Shaping a nanobody against a bacterial thiopurine S-methyltransferase

The target, thiopurine S-methyltransferase from Bacteroidota: MNTFLSADYWNERYKKEETGWDIGYVSTPLKTYIDQLTGKDIRILIPGGGNSYEAAYLLEKGFSNITVIDIAPVVAERLNTQFRDYGNRIQVICGDFFALTGSYNLILEQTFFCAIDPSLREAYAEKMQQLLNPGGKLVGLLFNRSFDNNPPFGGDEKEYSNLFTPFFQIQIMEPSYNSIPQRAGSELFVILQKDKENV

The starting nanobody: QVQLQESGGGLEQPGGSLRLSCATSGVTGRIYATGWYRQAPGKQRELVATFSRSGRTNYADFVEGRFTISRDNAKNTVYLQMNGLRPEDTAVYYCHAVIYDLAAGTFFQYWGQGTQVTVSS

The site is largely helical, with target residues P118 to A123 at its center. Binder L47 rests on P118, T50 on S119, V98 on L120, and F107 on F98, L120 and A123. Around them, binder Y37, R53, S54 and T106 make polar contacts with the target's acidic D117, E126, E122 and D96, respectively, while framework side chains cover target F4. Residues are numbered sequentially along each chain, not by an antibody scheme.

All structures here are computed, as is every verdict on whether binding strengthens, weakens or holds. Each trial makes swaps in the baseline, the best binder so far.

Trial 1 is R56Y, in CDR2, where the arginine only grazes target E122 and N162. Predicted affinity falls. The tyrosine forms a hydrogen bond with target E159, but this may be poor compensation for losing a positive charge beside an acidic surface.

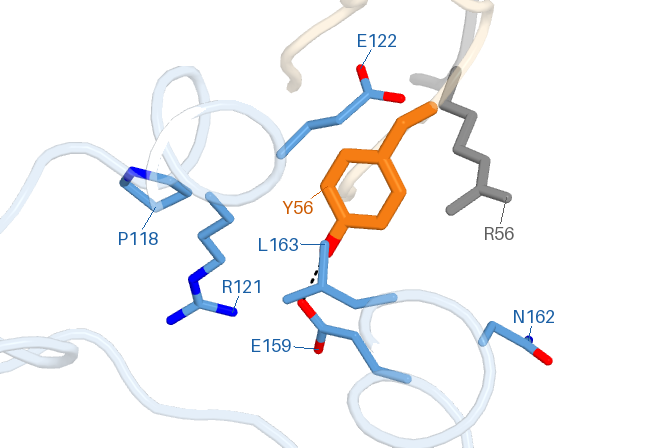
R56Y near target E122, E159 and N162, with the old side chain gray, the new one orange and target residues blue. These views use one predicted model apiece and draw its polar contacts as dashes; the description keeps to bonds found in a majority of the models.

Trial 2, R53Y/R56H, replaces the same arginine along with R53, which has a salt bridge to target E126. Predicted affinity falls sharply, and the model cannot place the binder reliably. Removing both positive charges near the glutamates is a plausible cause, though the swaps cannot be judged separately.

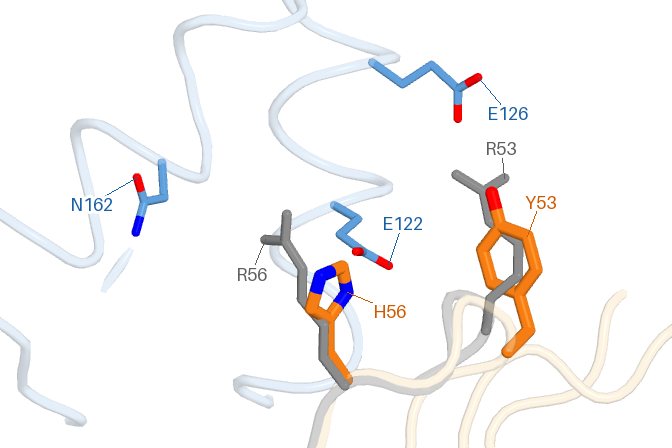
R53Y/R56H overlaid on the earlier pose, with target E122, E126 and N162.

Trial 3 makes the CDR3 swap F107L. The phenylalanine lies against target F98, L120 and A123. The result is a fall in predicted affinity. Leucine keeps only F98, suggesting that its shape covers this hydrophobic patch poorly. New contacts elsewhere, including a salt bridge from binder R56 to target E122, do not make up the difference.

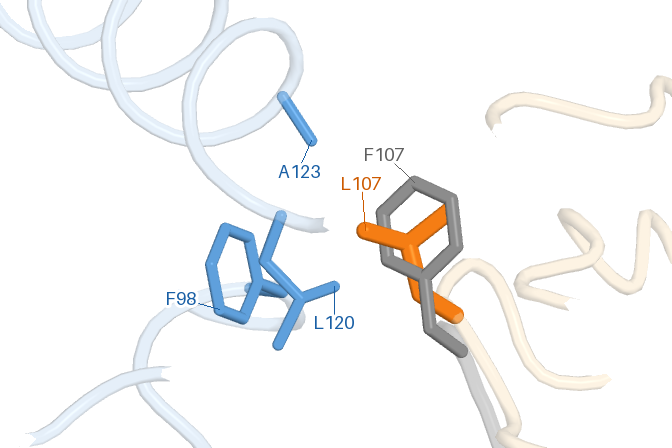
F107L with target F98, L120 and A123.

Trial 4 combines G105S/T106S in CDR3. G105 brushes target F98 and A99, while T106 hydrogen-bonds to D96 and rests on A99. Predicted affinity drops steeply, with no dependable binding pose. Serine retains threonine's hydroxyl but lacks its methyl group and branching, which may support the loop; the change at 105 could also contribute.

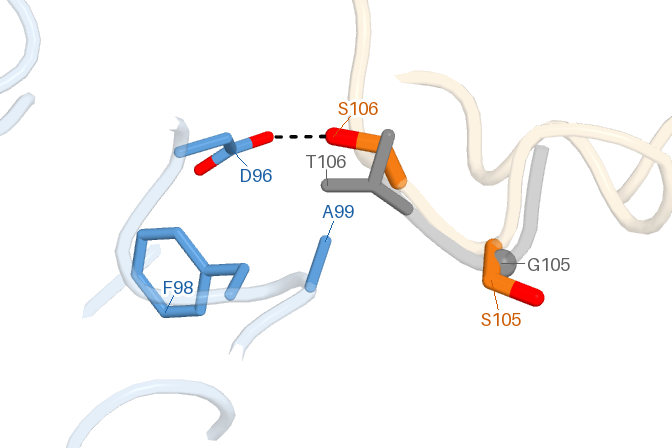
G105S/T106S with target D96, F98 and A99.

In trial 5, S52E/F107M alters a CDR2 serine at the fringe of target E122 and the phenylalanine on the hydrophobic patch. A large fall in predicted affinity follows, and the binder's position becomes uncertain. Glutamate may be repelled by E122, and flexible methionine may fill the patch less well than a ring.

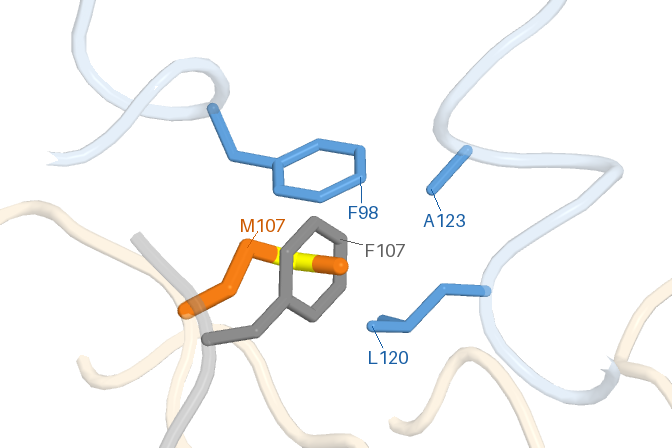
F107M with target F98, L120 and A123.

Trial 6 tests F107I, again replacing the ring that touches target F98, L120 and A123. Predicted affinity is about unchanged, and the baseline stays. Unlike leucine, isoleucine reaches all three residues, so coverage seems to matter more than aromaticity. Nearby, target E126 trades its salt bridge with binder R53 for one with R30.

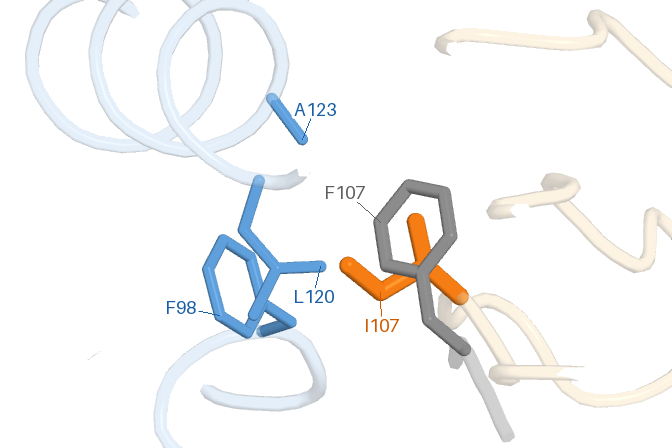
F107I with target F98, L120 and A123.

Trial 7 pairs G105Q/Q109H, both at the margin of the CDR3 interface: G105 near target F98 and A99, Q109 near L5 and D117. Predicted affinity rises, and both swaps enter the baseline. Q105 still makes little contact, H109 only skims D117 and L120, and binder Y32 gains packing on L120. These small shifts do not clearly explain the gain.

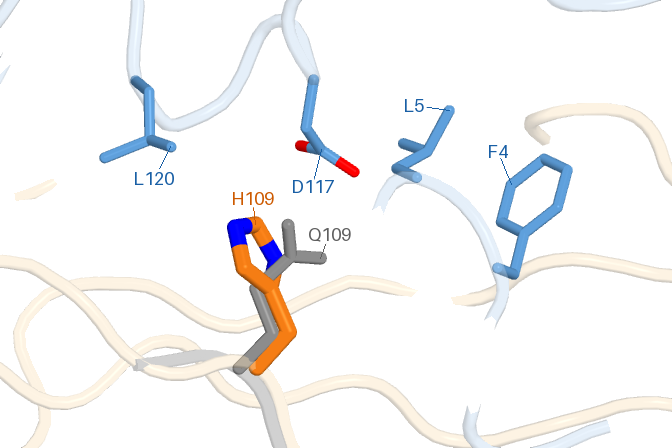
Q109H with target F4, L5, D117 and L120.

Trial 8 is Y32G/R56Y. In CDR1, Y32 lies on target L120 and A123 and hydrogen-bonds to the A123 backbone; R56 lightly touches E122, E159 and N162. Predicted affinity falls far, leaving no convincing pose. R56Y was already unfavorable alone, and stripping away the ring at 32 probably adds to the cost.

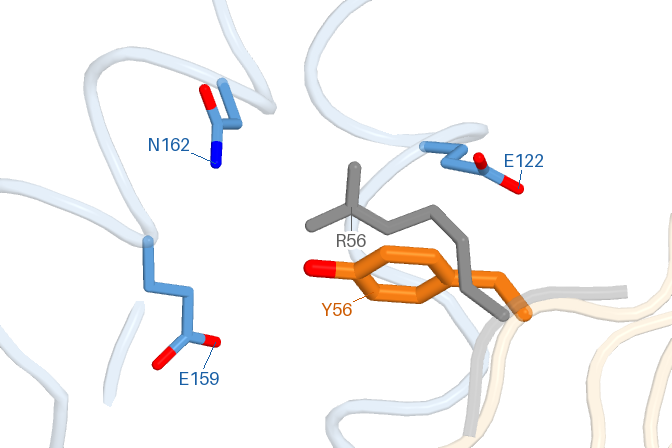
R56Y overlaid on the earlier pose, with target E122, E159 and N162.

Trial 9, T50Y/Q105D, changes the CDR2 threonine resting on target S119 and the glutamine at the edge of F98 and A99. Here predicted affinity falls heavily, and no reliable complex emerges. Tyrosine may be too bulky at 50, or aspartate unwelcome near a hydrophobic patch and the acidic D96.

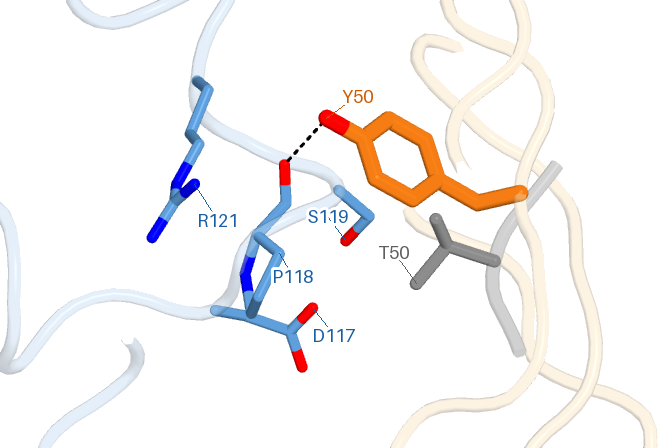
T50Y with target D117, P118, S119 and R121.

Trial 10 introduces N58Y/V98L. N58, in CDR2, scarcely reaches target P118 and E159, while V98, in CDR3, sits on L120. Predicted affinity rises, and the pair is carried forward. Y58 now packs on P118, a common arrangement for an aromatic ring and a proline, and L98 keeps the L120 contact. Binder Y32 shifts toward target E126, and R56 settles on L163. Fuller packing is a likely reason, although neither swap is tested alone.

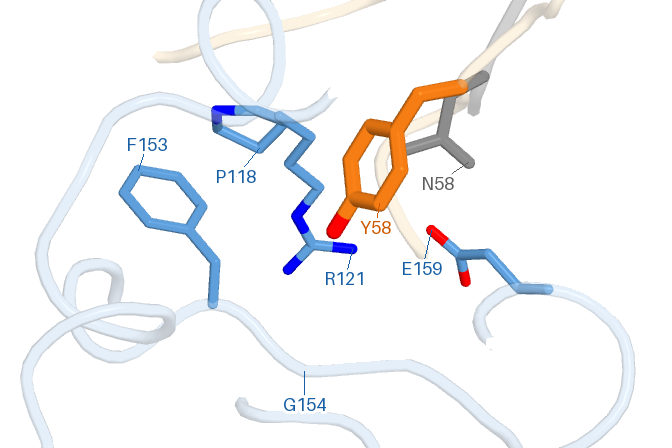
N58Y with target P118, R121 and E159.

Trial 11 replaces two tyrosines with Y32H/Y58R. Y32 packs against and hydrogen-bonds to target E126, and Y58 covers P118. Predicted affinity falls markedly. H32 touches A123 but loses E126. R58 keeps P118 and adds a salt bridge to E159 and a hydrogen bond to the G154 backbone, yet it also comes close to the positive R121. That repulsion, the lost E126 contact, or both may outweigh the new bonds.

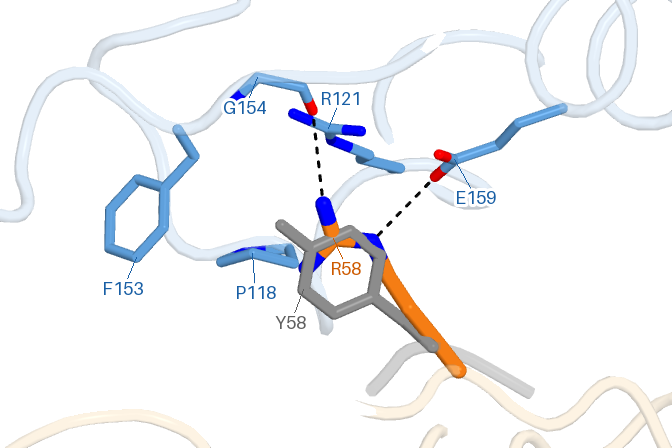
Y58R with target P118, R121, G154 and E159.

Trial 12 is the single swap S52Y, at a serine that now hydrogen-bonds to target E122. Predicted affinity rises, and Y52 joins the baseline. The tyrosine packs on S119 and E122 and hydrogen-bonds to the P118 backbone, apparently filling space that serine left open. Binder T50 loses its S119 contact, while R56 gains a salt bridge to E122 and H109 packs on L120.

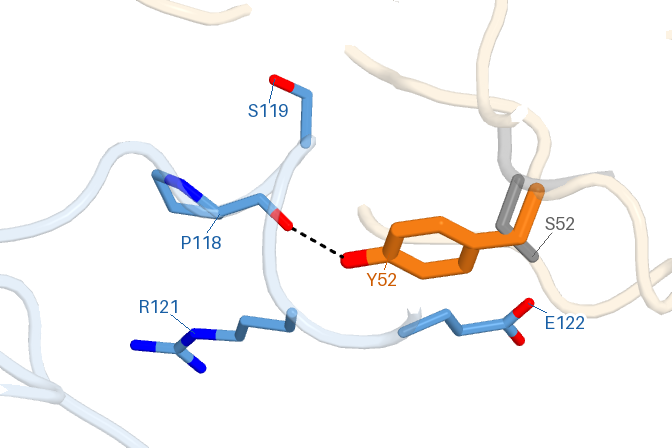
S52Y with target P118, S119, R121 and E122.

Trial 13, Y52K/S54Q, exchanges that tyrosine, with its contacts to target P118, S119 and E122, and the CDR2 serine hydrogen-bonded to E122. The fall in predicted affinity is large, and the pose is unresolved. Positive charge evidently is no guarantee near E122: lysine lacks the ring's flat surface, and glutamine may be too long for the serine's place.

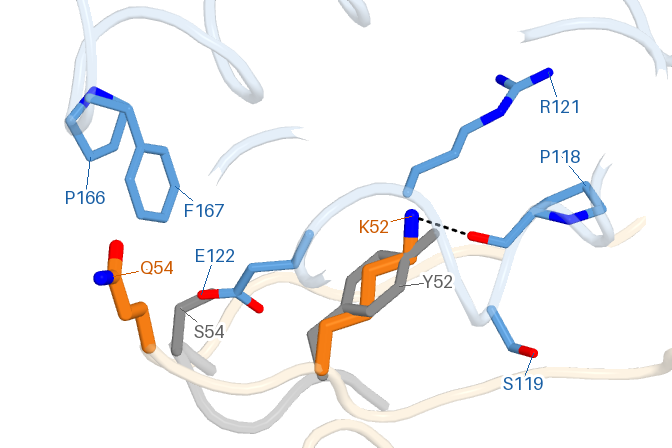
Y52K/S54Q with target P118, S119, R121 and E122.

Trial 14 tries Y52F/S54D at the same positions, which bond to the target's P118 backbone and E122, respectively. Predicted affinity plunges, without a trustworthy pose. Phenylalanine keeps the ring but has no hydroxyl, and aspartate would face a like charge on E122. Either change could be responsible.

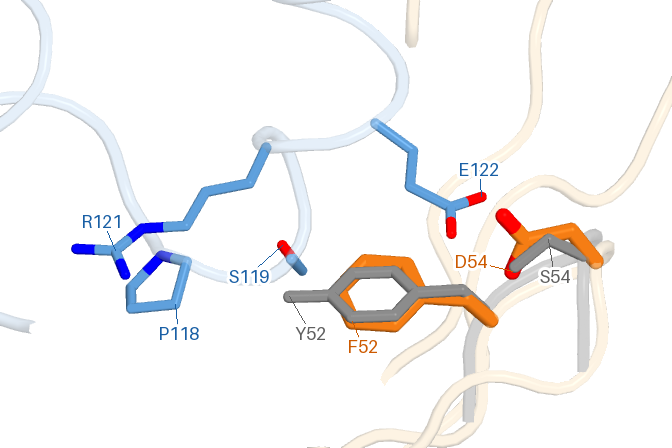
Y52F/S54D overlaid on the earlier pose, with target P118, S119, R121 and E122.

Trial 15 makes Y58I/L98I. Y58 lies against target P118 and E159, and L98 against L120. Predicted affinity falls a long way, and the model finds no settled arrangement. Both replacements are hydrophobic, so shape is the likelier problem: isoleucine lacks the tyrosine's reach and branches closer to the backbone than leucine.

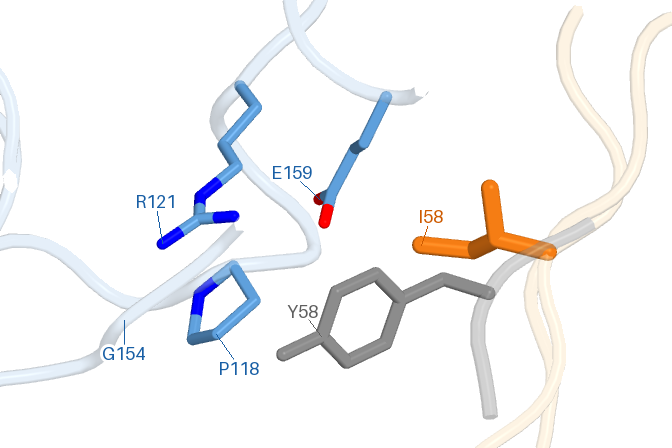
Y58I with target P118, R121, G154 and E159.

Trial 16 is R53T/R56G. By now R53 only skirts target E122, whereas R56 forms a salt bridge with it and packs on L163. Predicted affinity falls. The T53 backbone hydrogen-bonds to E122, but G56 has no lasting contact, and binder Y58 and D61 lose their contacts with target E159 and S146. Losing the arginine at 56 is the more likely cause, consistent with the earlier swaps there.

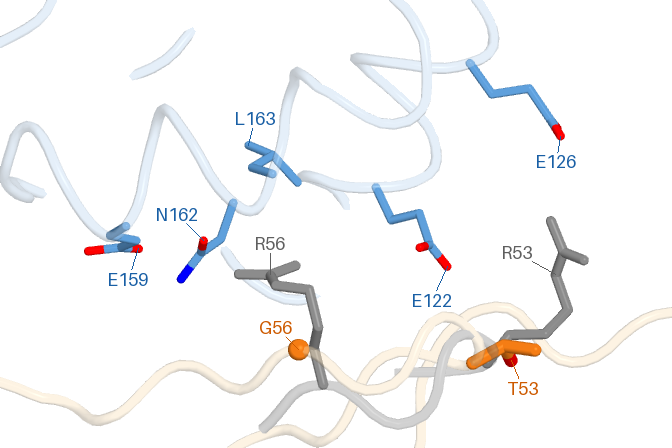
R53T/R56G with target E122, E126, E159 and L163.

The best design is the one from trial 12, carrying S52Y/N58Y/V98L/G105Q/Q109H. Its predicted affinity is far above that of the starting nanobody, and its interface is modelled with confidence.

Its sequence: QVQLQESGGGLEQPGGSLRLSCATSGVTGRIYATGWYRQAPGKQRELVATFYRSGRTYYADFVEGRFTISRDNAKNTVYLQMNGLRPEDTAVYYCHALIYDLAAQTFFHYWGQGTQVTVSS

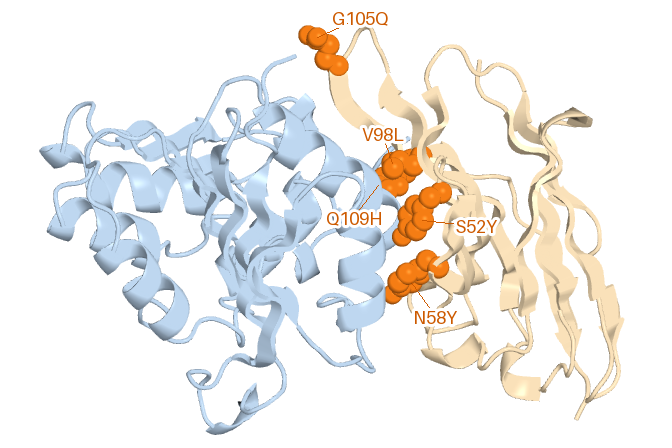
The final complex, with the target pale blue, the binder pale orange and side chains that differ from the start as orange spheres.

The predictions favor a binder that packs closely around target P118, S119 and L120. Tyrosine at binder 52 has the clearest support, offering both a ring and a hydrogen bond. Tyrosine at 58 on P118 and leucine at 98 on L120 are favored as a pair, as are Q105 and H109. Position 107 calls for a hydrophobic side chain spanning target F98, L120 and A123, which phenylalanine and isoleucine provide.

Around this core, the predictions favor polar partners for the target's acids: binder R56 and S54 for E122, Y32 for E126, T106 for D96, and Y37 for D117, with Y37 and W111 also covering target F4. They argue against replacing R56 or putting leucine at 107. Less certainly, since these changes come only in pairs, they discourage acidic side chains near E122, positive charge beside target R121, bulk at binder 50, and giving up the tyrosines at 32, 52 and 58.